Nanobody recognition of a sigma-70 region 4 protein

The target was Sigma-70 region 4 type 2 from Cellulosilyticum, possibly a single domain of it: MTIKQKLQRYANLLDQARELEYRIAEIKEHMTSVSSTNFDNMPICHGNNDKLTEALCKLKDLRDKYIELWGKVAEEELEVIDMISKLDYQEQKLIRLHYIDCKPLEEISCILGYTYRHTSRIYKRIYEKLEKMS

The starting nanobody, numbered sequentially rather than by an antibody scheme, was: QVQLVESGGGLVQAGGSLRLSCAASGRTISTYDAGWFRQAPGKEREFVAVVLWSGGSTDYAHSVKGRFTISRDNAKNTVYLQMNSLKPEDTAVYYCAVRDPRYSDGFLFYWGQGTQVTVSS

Structure prediction before any mutation:
């Protein structure tokens, strides 16, 4: 696996983890709303067990997937952090924007105040540096 | 930004106990998920324990369940790992990690530098 492919794999895992966080938060918000209503007017243990049970089972499934991603993201994230620490300041900034924040080089040029040509030269230099380190 | 400092590692005999601490600074982590990972020499980093901010749910790797307990003290902005009945297989560098689930940019975790735990037979 190339250094570029490894960085892109990490970015994909990061996106998956963030999506699971969103889904978990969304279910928890709906459960809090339902619980608050049911708590005032009816027994929690009766009448709504099937809906609450479905939500709790879905939360458990999503939580298990999220924790599994913790291990995968942790392993790859630390390798990315180690790689980045060996680069100079300009290079670190560019690689974070491109691979971690998923921005194209055109947008990065605007953010950093560089020409596209200069951004592309820095990007090529990063790639060459990282390949020599592996 | 958040900085994490682990402490409490060291050398202990098998069957002994250690308590690891992870003190956070720069930001309050009371609304963060927090966890511990470990890495033995020549092995992949593995999940050890997590405590979720919402509801305080915890989970553990099968290899440590019943022996390790994760907890948090939000007033001290600190996460703990109580490790009991330690085995030589628990020898590793232990890392604290926290995640703000509301934050969608950058790396997933804020990491500590690690603390060495060595369990002698």
């Amino acid at each position: 696996m190339t250094i570029k492919q490894k960085l892109q794999r990490y970015a994909n895992l990061l996106d998956q983890a963030r999506e699971l966080e969103y889904r978990i938060a969304e279910i928890k918000e709906h459960m809090t709303s339902v619980s608050s209503t049911n708590f005032d007017n009816m027994p929690i243990c009766h009448g709504n067990n099937d809906k609450l049970t479905e939500a709790l089972c879905k939360l458990k499934d999503l939580r298990d997937k999220y924790i599994e991603l913790w291990g995968k993201v942790a392993e790859e994230e630390l390798e990315v952090i180690d790689m980045i620490s060996k680069l100079d300041y300009q290079e670190q900034k560019l690689i974070r924007l491109h691979y971690i924040d998923c921005k194209p080089l055109e947008e990065i040029s605007c953010i950093l105040g560089y020409t596209y040509r200069h951004t592309s030269r820095i990007y090529k230099r990063i790639y060459e540096k990282l390949e020599k380190m592996s | 930004q958040v900085q994490l400092v682990e402490s409490g590692g060291g050398l202990v005999q098998a069957g002994g106990s250690l308590r690891l601490s992870c003190a956070a600074s720069g930001r309050t982590i009371s609304t963060y998920d927090a966890g511990w990972f470990r890495q033995a020499p020549g092995k992949e980093r593995e999940f050890v324990a997590v405590v979720l901010w919402s509801g305080g749910s915890t989970d553990y790797a099968h290899s440590v369940k019943g022996r390790f307990t994760i907890s948090r003290d939000n007033a001290k902005n600190t996460v703990y790992l109580q490790m009991n009945s330690l085995k030589p297989e628990d020898t590793a560098v232990y890392y604290c990690a926290v995640r703000d689930p509301r934050y969608s940019d950058g790396f997933l975790f804020y990491w500590g530098q690690g603390t060495q735990v060595t369990v002698s037979s």

All structures and outcomes here were computed, and none has been tested experimentally.

1. The first variant was L52Y/S57L/F107H. In the starting design, the initial baseline, L52 lay against target R63, S57 grazed it, and F107 of CDR3 rested among target Y10, E77, V80, I81, I84 and I100. The mutations produced a large loss in predicted binding, leaving no reliable pose. A polar histidine may have suited that mostly hydrophobic patch poorly, although the CDR2 changes could also have been responsible.

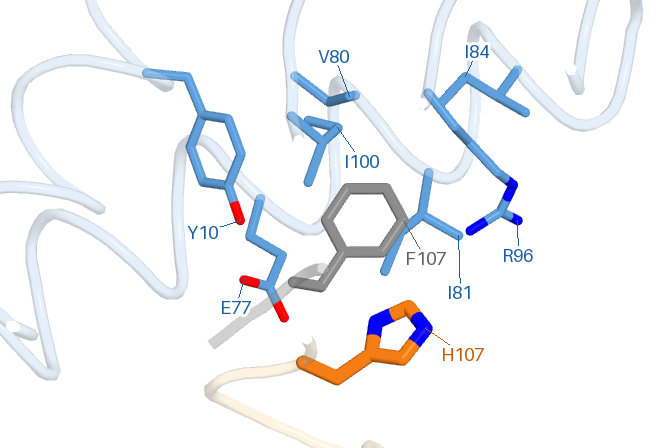
F107H laid onto the earlier pose near target Y10, I81 and I100, with the old side chain gray, the new one orange and target residues blue. These views use one predicted model apiece and draw its polar contacts as dashes; some don't hold up in repeat predictions, and the text doesn't count them.

2. In D33E/L52A/S57K/F109L, D33 of CDR1 had touched target W70, and L52 and S57 had bordered target R63. F109 had covered target W70, V73, A74 and E77. The set was a severe setback for predicted binding, and the complex could not be modelled with confidence. Disturbing both neighbours of W70 was one possible cause.

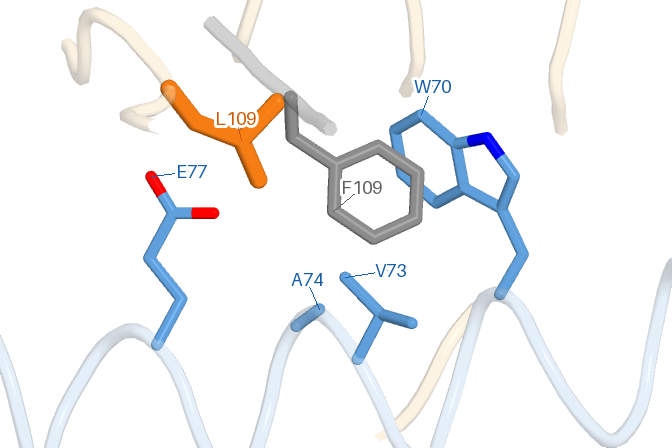
F109L beside target W70, V73, A74 and E77.

3. S104E/G106K/F109M altered F109 and two CDR3 residues with backbone hydrogen bonds, S104 to target R18 and G106 to target R18 and D101. Predicted binding decreased sharply, with no dependable pose. Glycine permits backbone angles that lysine disfavors, so the loop may have lost its shape.

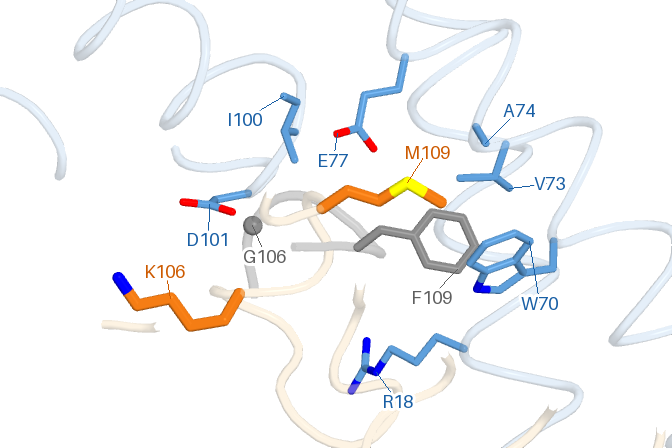
F109M and G106K with target R18, W70, E77 and D101.

4. D33N alone changed the aspartate lying against target W70. It produced a large loss in modelled binding, and the nanobody's placement became uncertain. Because asparagine is similar in size, the carboxylate itself appeared to matter, though the contacts did not explain why.

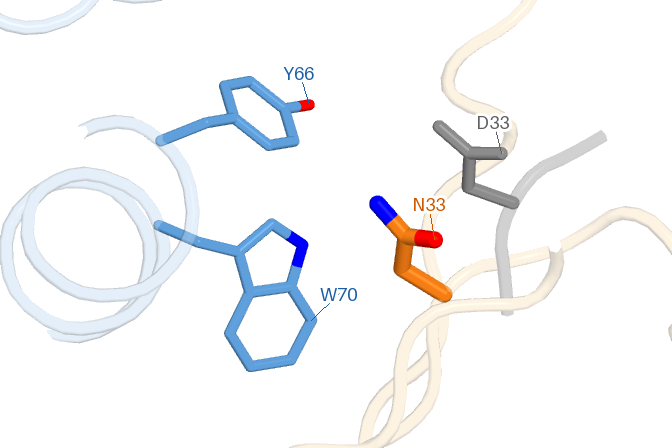
D33N near target Y66 and W70.

5. S54P/F107V/F109L replaced a CDR2 serine touching target K28, along with the phenylalanines facing target I81 and W70. It was a major setback for predicted binding and gave no credible complex. The smaller side chains may have left hydrophobic surface uncovered, or proline may have distorted CDR2.

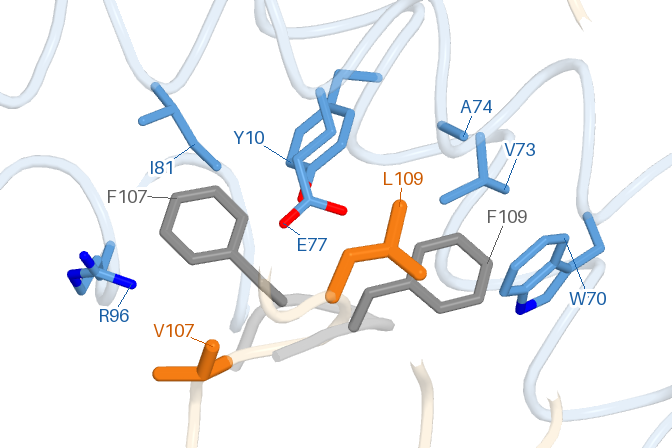
F109L and F107V among target Y10, W70, E77 and I81.

6. In A34G/T58S/F107L, A34 had only brushed target W70, T58 had no consistent partner, and F107 had occupied the patch around target I81. Predicted binding decreased. L107 left that patch for target L14 and R18, and S104 lost its backbone bond to R18, although D33 gained a hydrogen bond to target W70. With contacts at 34 and 58 unchanged, the displaced CDR3 was the likeliest cause.

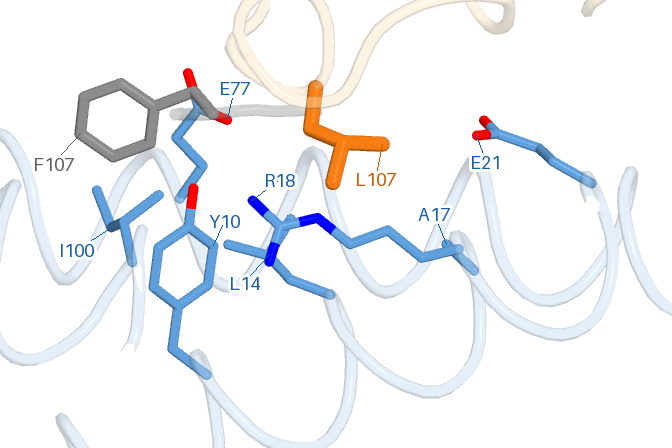
F107L with target Y10, L14, R18 and I100.

7. A34I/P101R/F107V/F109N changed A34 at the edge of target W70, P101 against target E21, and both CDR3 phenylalanines. It produced a large loss in expected binding, and no pose could be trusted. Removing the aromatic rings and a loop-stiffening proline plausibly cost both packing and shape.

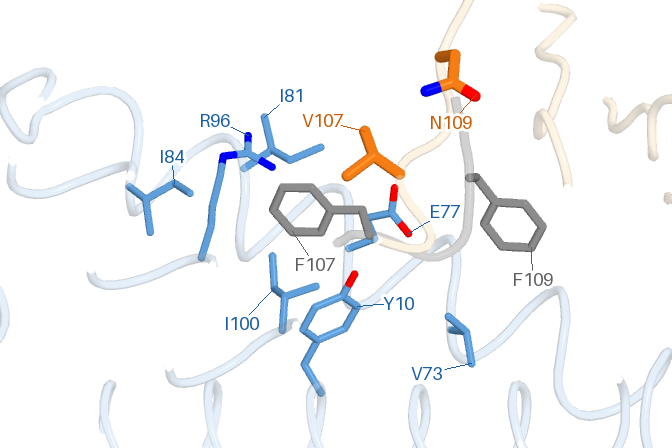
F107V and F109N near target V73, E77, I81 and I100.

8. S54D replaced the CDR2 serine resting against target K28. It was an improvement for predicted binding and became the baseline. D54 kept that contact and formed salt bridges with target K28 and R63. Made alone, the mutation suggested that these basic residues favored an acidic partner.

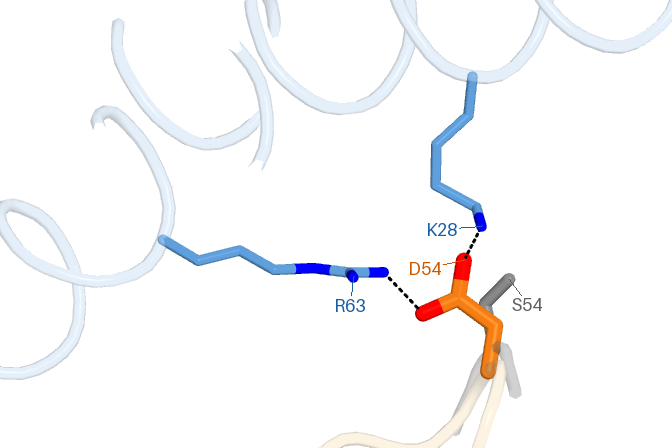
S54D with target K28 and R63.

9. In A34W/G35L/D59H/S104M, A34 and G35 had skirted target W70, D59 had touched target I67, and S104 had bonded to target R18. Predicted binding decreased greatly, and the baseline was kept. The pose shifted: H59 reached target I67 and G71, but D33 and F37 lost W70, V50 lost I67, and the bond to R18 disappeared. The bulk added at 34 and 35 may have dislodged the nanobody.

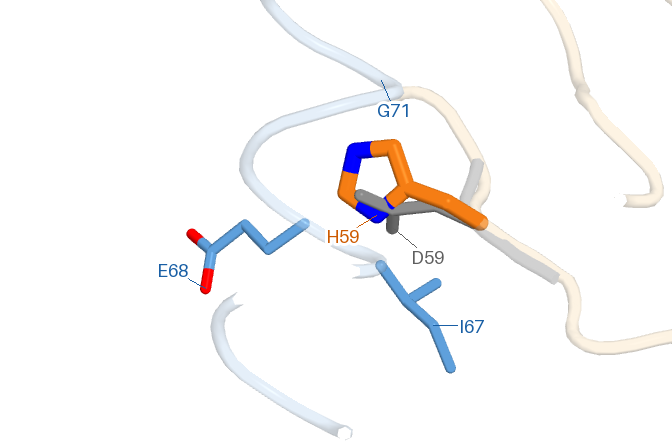
D59H near target I67, E68 and G71, with the old binder laid onto the new pose.

10. R99Y/S104T/F107L changed R99 of CDR3, which had paired with target E21 and leaned on target W70, together with S104 at target R18 and F107 at the I81 patch. It produced a large loss in computed binding, with no well-defined pose. The missing salt bridge and the smaller residue at 107 were both plausible causes.

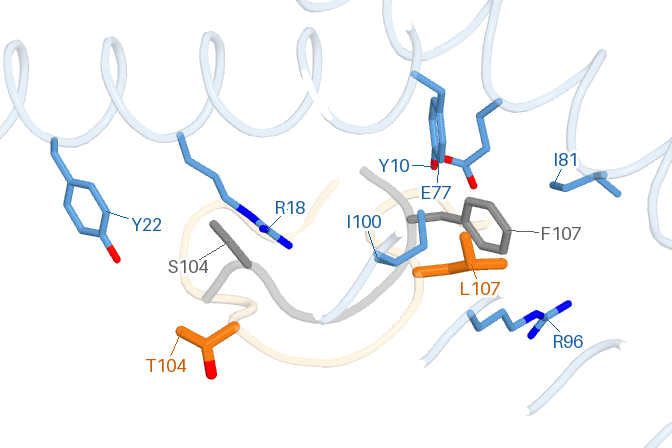
F107L and S104T near target R18, I81 and I100.

11. In L52R/Y103R/S104T/L108Q, L52 had touched target R63, Y103 had no regular partner, and S104 had bonded to target R18. L108 had lain on target L14, A17 and V73, with a backbone bond to E77. The combination was an improvement for predicted binding and was carried forward.

R52 formed a salt bridge with target E21 and packed along R63, Y66 and I67, despite R63's like charge. R103 and T104 made backbone bonds to R18, and Q108 retained L14 and E77. D33 gained a hydrogen bond to target Y66, while E44 parted from the similarly charged target E75. Better charge matching probably helped, but no mutation could be credited alone.

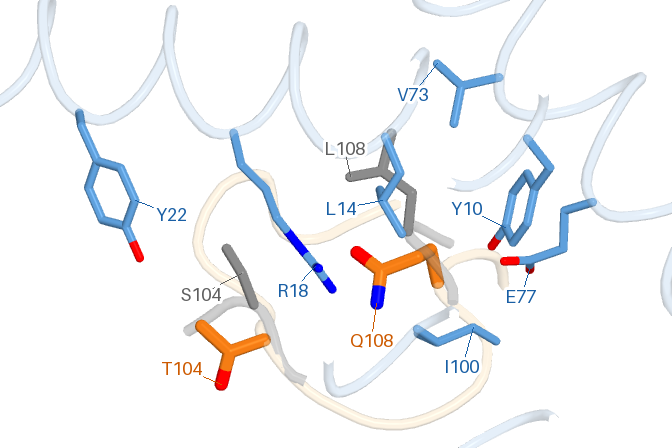
L108Q and S104T with target L14, R18 and E77.

12. Q108N shortened the glutamine that packed against target L14 and E77. Predicted binding decreased, so Q108 stayed. N108 held the backbone bond to E77 but lost the packing, and new contacts between F107 and target Y10 did not compensate. Leucine and glutamine had both reached L14, suggesting that asparagine offered too little nonpolar reach.

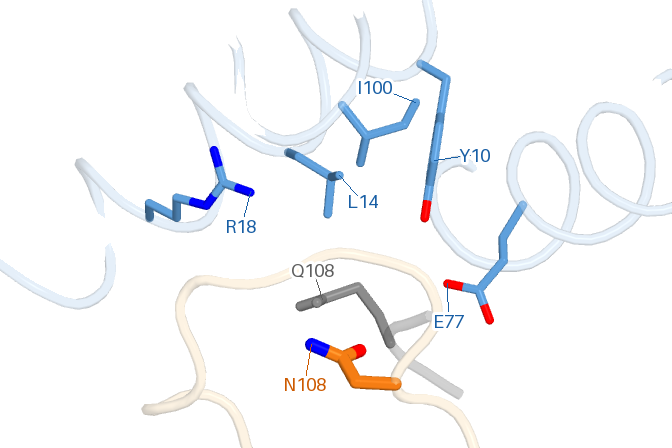
Q108N near target Y10, L14 and E77.

13. G35S/D59A/F107I/F109W altered G35 and F109 beside target W70, D59 against target E68, and F107 against target E77, I81, R96 and I100. It produced a large loss in predicted binding, and the docking was unresolved. Tryptophan may have been too large at 109, or isoleucine a poor substitute for the ring at 107.

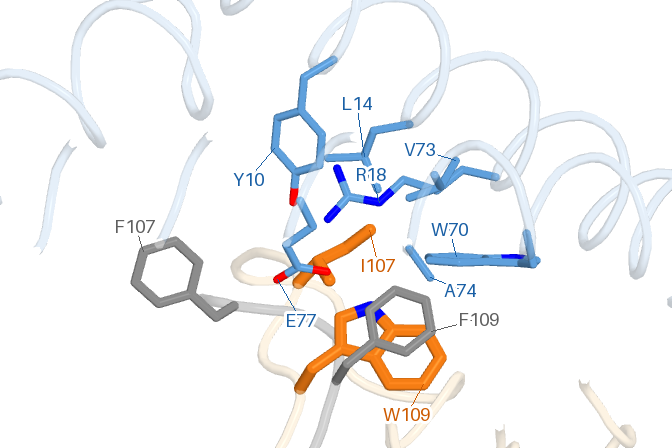
F107I and F109W near target L14, W70, V73 and E77.

14. In T58Y/D59G/R99I/T104L, T58 had grazed target I67, D59 had touched target E68, and T104 had bonded to target R18. R99 had packed on target W70 and hydrogen-bonded to Y66. The set was a serious setback for modelled binding. I99 retained W70 and L104 the backbone bond, but the bond to Y66 vanished, as did that between S57 and target D64. Contacts from P101 to Y66 and F107 to target I100 also went, suggesting that both CDR2 and CDR3 had loosened.

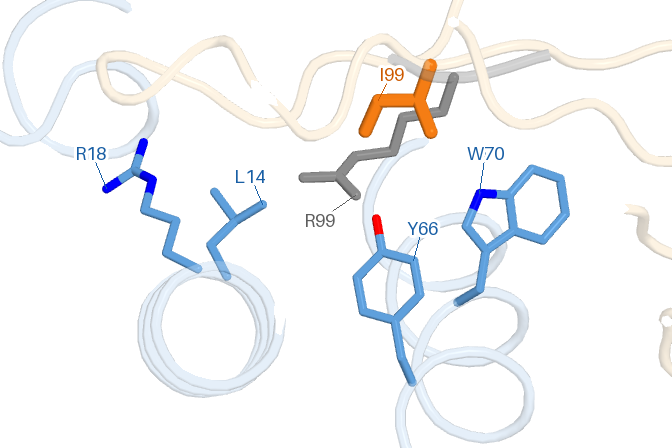
R99I with target R18, Y66 and W70.

15. A97V/D105S/F107Y changed A97, which scarcely reached target W70, D105 at the fringe of target R18, I100 and D101, and F107 on target E77, I81, R96 and I100. Predicted binding increased, making this the baseline. V97 packed against W70, Y107 preserved the ring's contacts, and R52 gained target I24, although some framework contacts were lost. Added hydrophobic contact and one less acid near D101 may both have helped, but their effects were not separated.

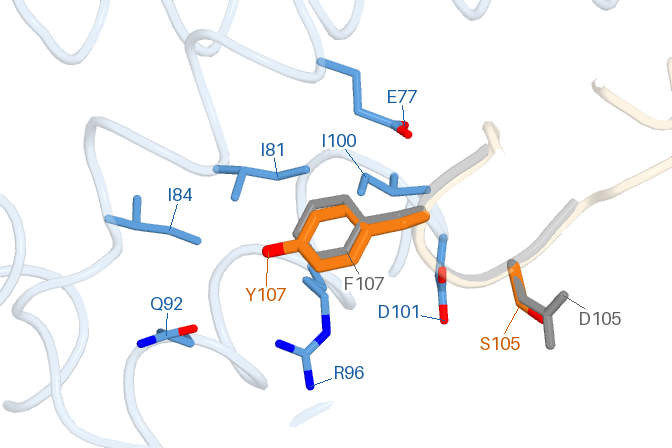
F107Y and D105S near target I81, R96, I100 and D101.

16. V97E replaced the valine lying against target W70. It produced a large loss in predicted binding, with no convincing pose. This position had accepted alanine and valine, so burying a charge beside the indole ring was the probable penalty.

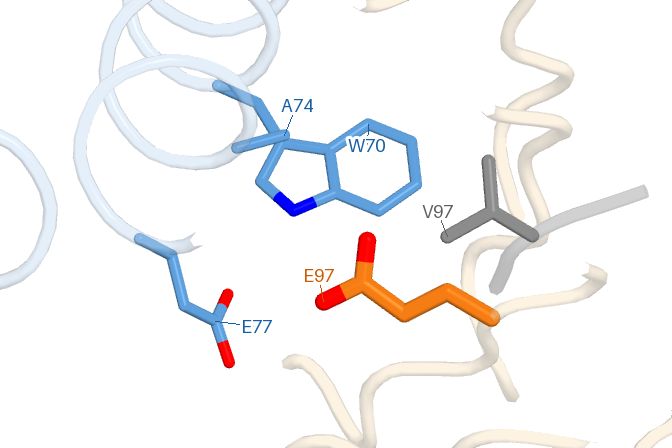
V97E near target W70, A74 and E77.

The best design was variant 15, which carried L52R/S54D/A97V/Y103R/S104T/D105S/F107Y/L108Q. It had a confidently modelled interface and far better predicted binding than the start. Its sequence was: QVQLVESGGGLVQAGGSLRLSCAASGRTISTYDAGWFRQAPGKEREFVAVVRWDGGSTDYAHSVKGRFTISRDNAKNTVYLQMNSLKPEDTAVYYCVVRDPRRTSGYQFYWGQGTQVTVSS

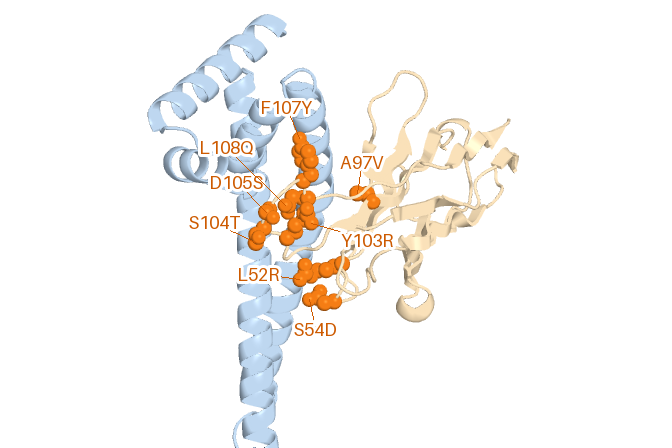
The final complex, with the target pale blue, the binder pale orange and side chains that differ from the start as orange spheres.

The predictions favored close packing around target W70, supplied by binder V50, V97, F109 and the stem of R99, with D33 and R99 hydrogen-bonding to target Y66. They favored an aromatic ring at binder 107 against target I81 and I100, and a side chain at 108 able to reach target L14. CDR3 backbone bonds to target R18, E77 and D101 framed this packing. In CDR2, an acid at 54 suited target K28 and R63, and arginine at 52 paired with target E21.

The clearest changes to avoid, each tested alone, were asparagine at binder 33 or 108 and glutamate at 97. The predictions also disfavored nonaromatic residues at 107, replacement of F109 or R99, and bulk at 34 and 35, though these were seen only alongside other mutations.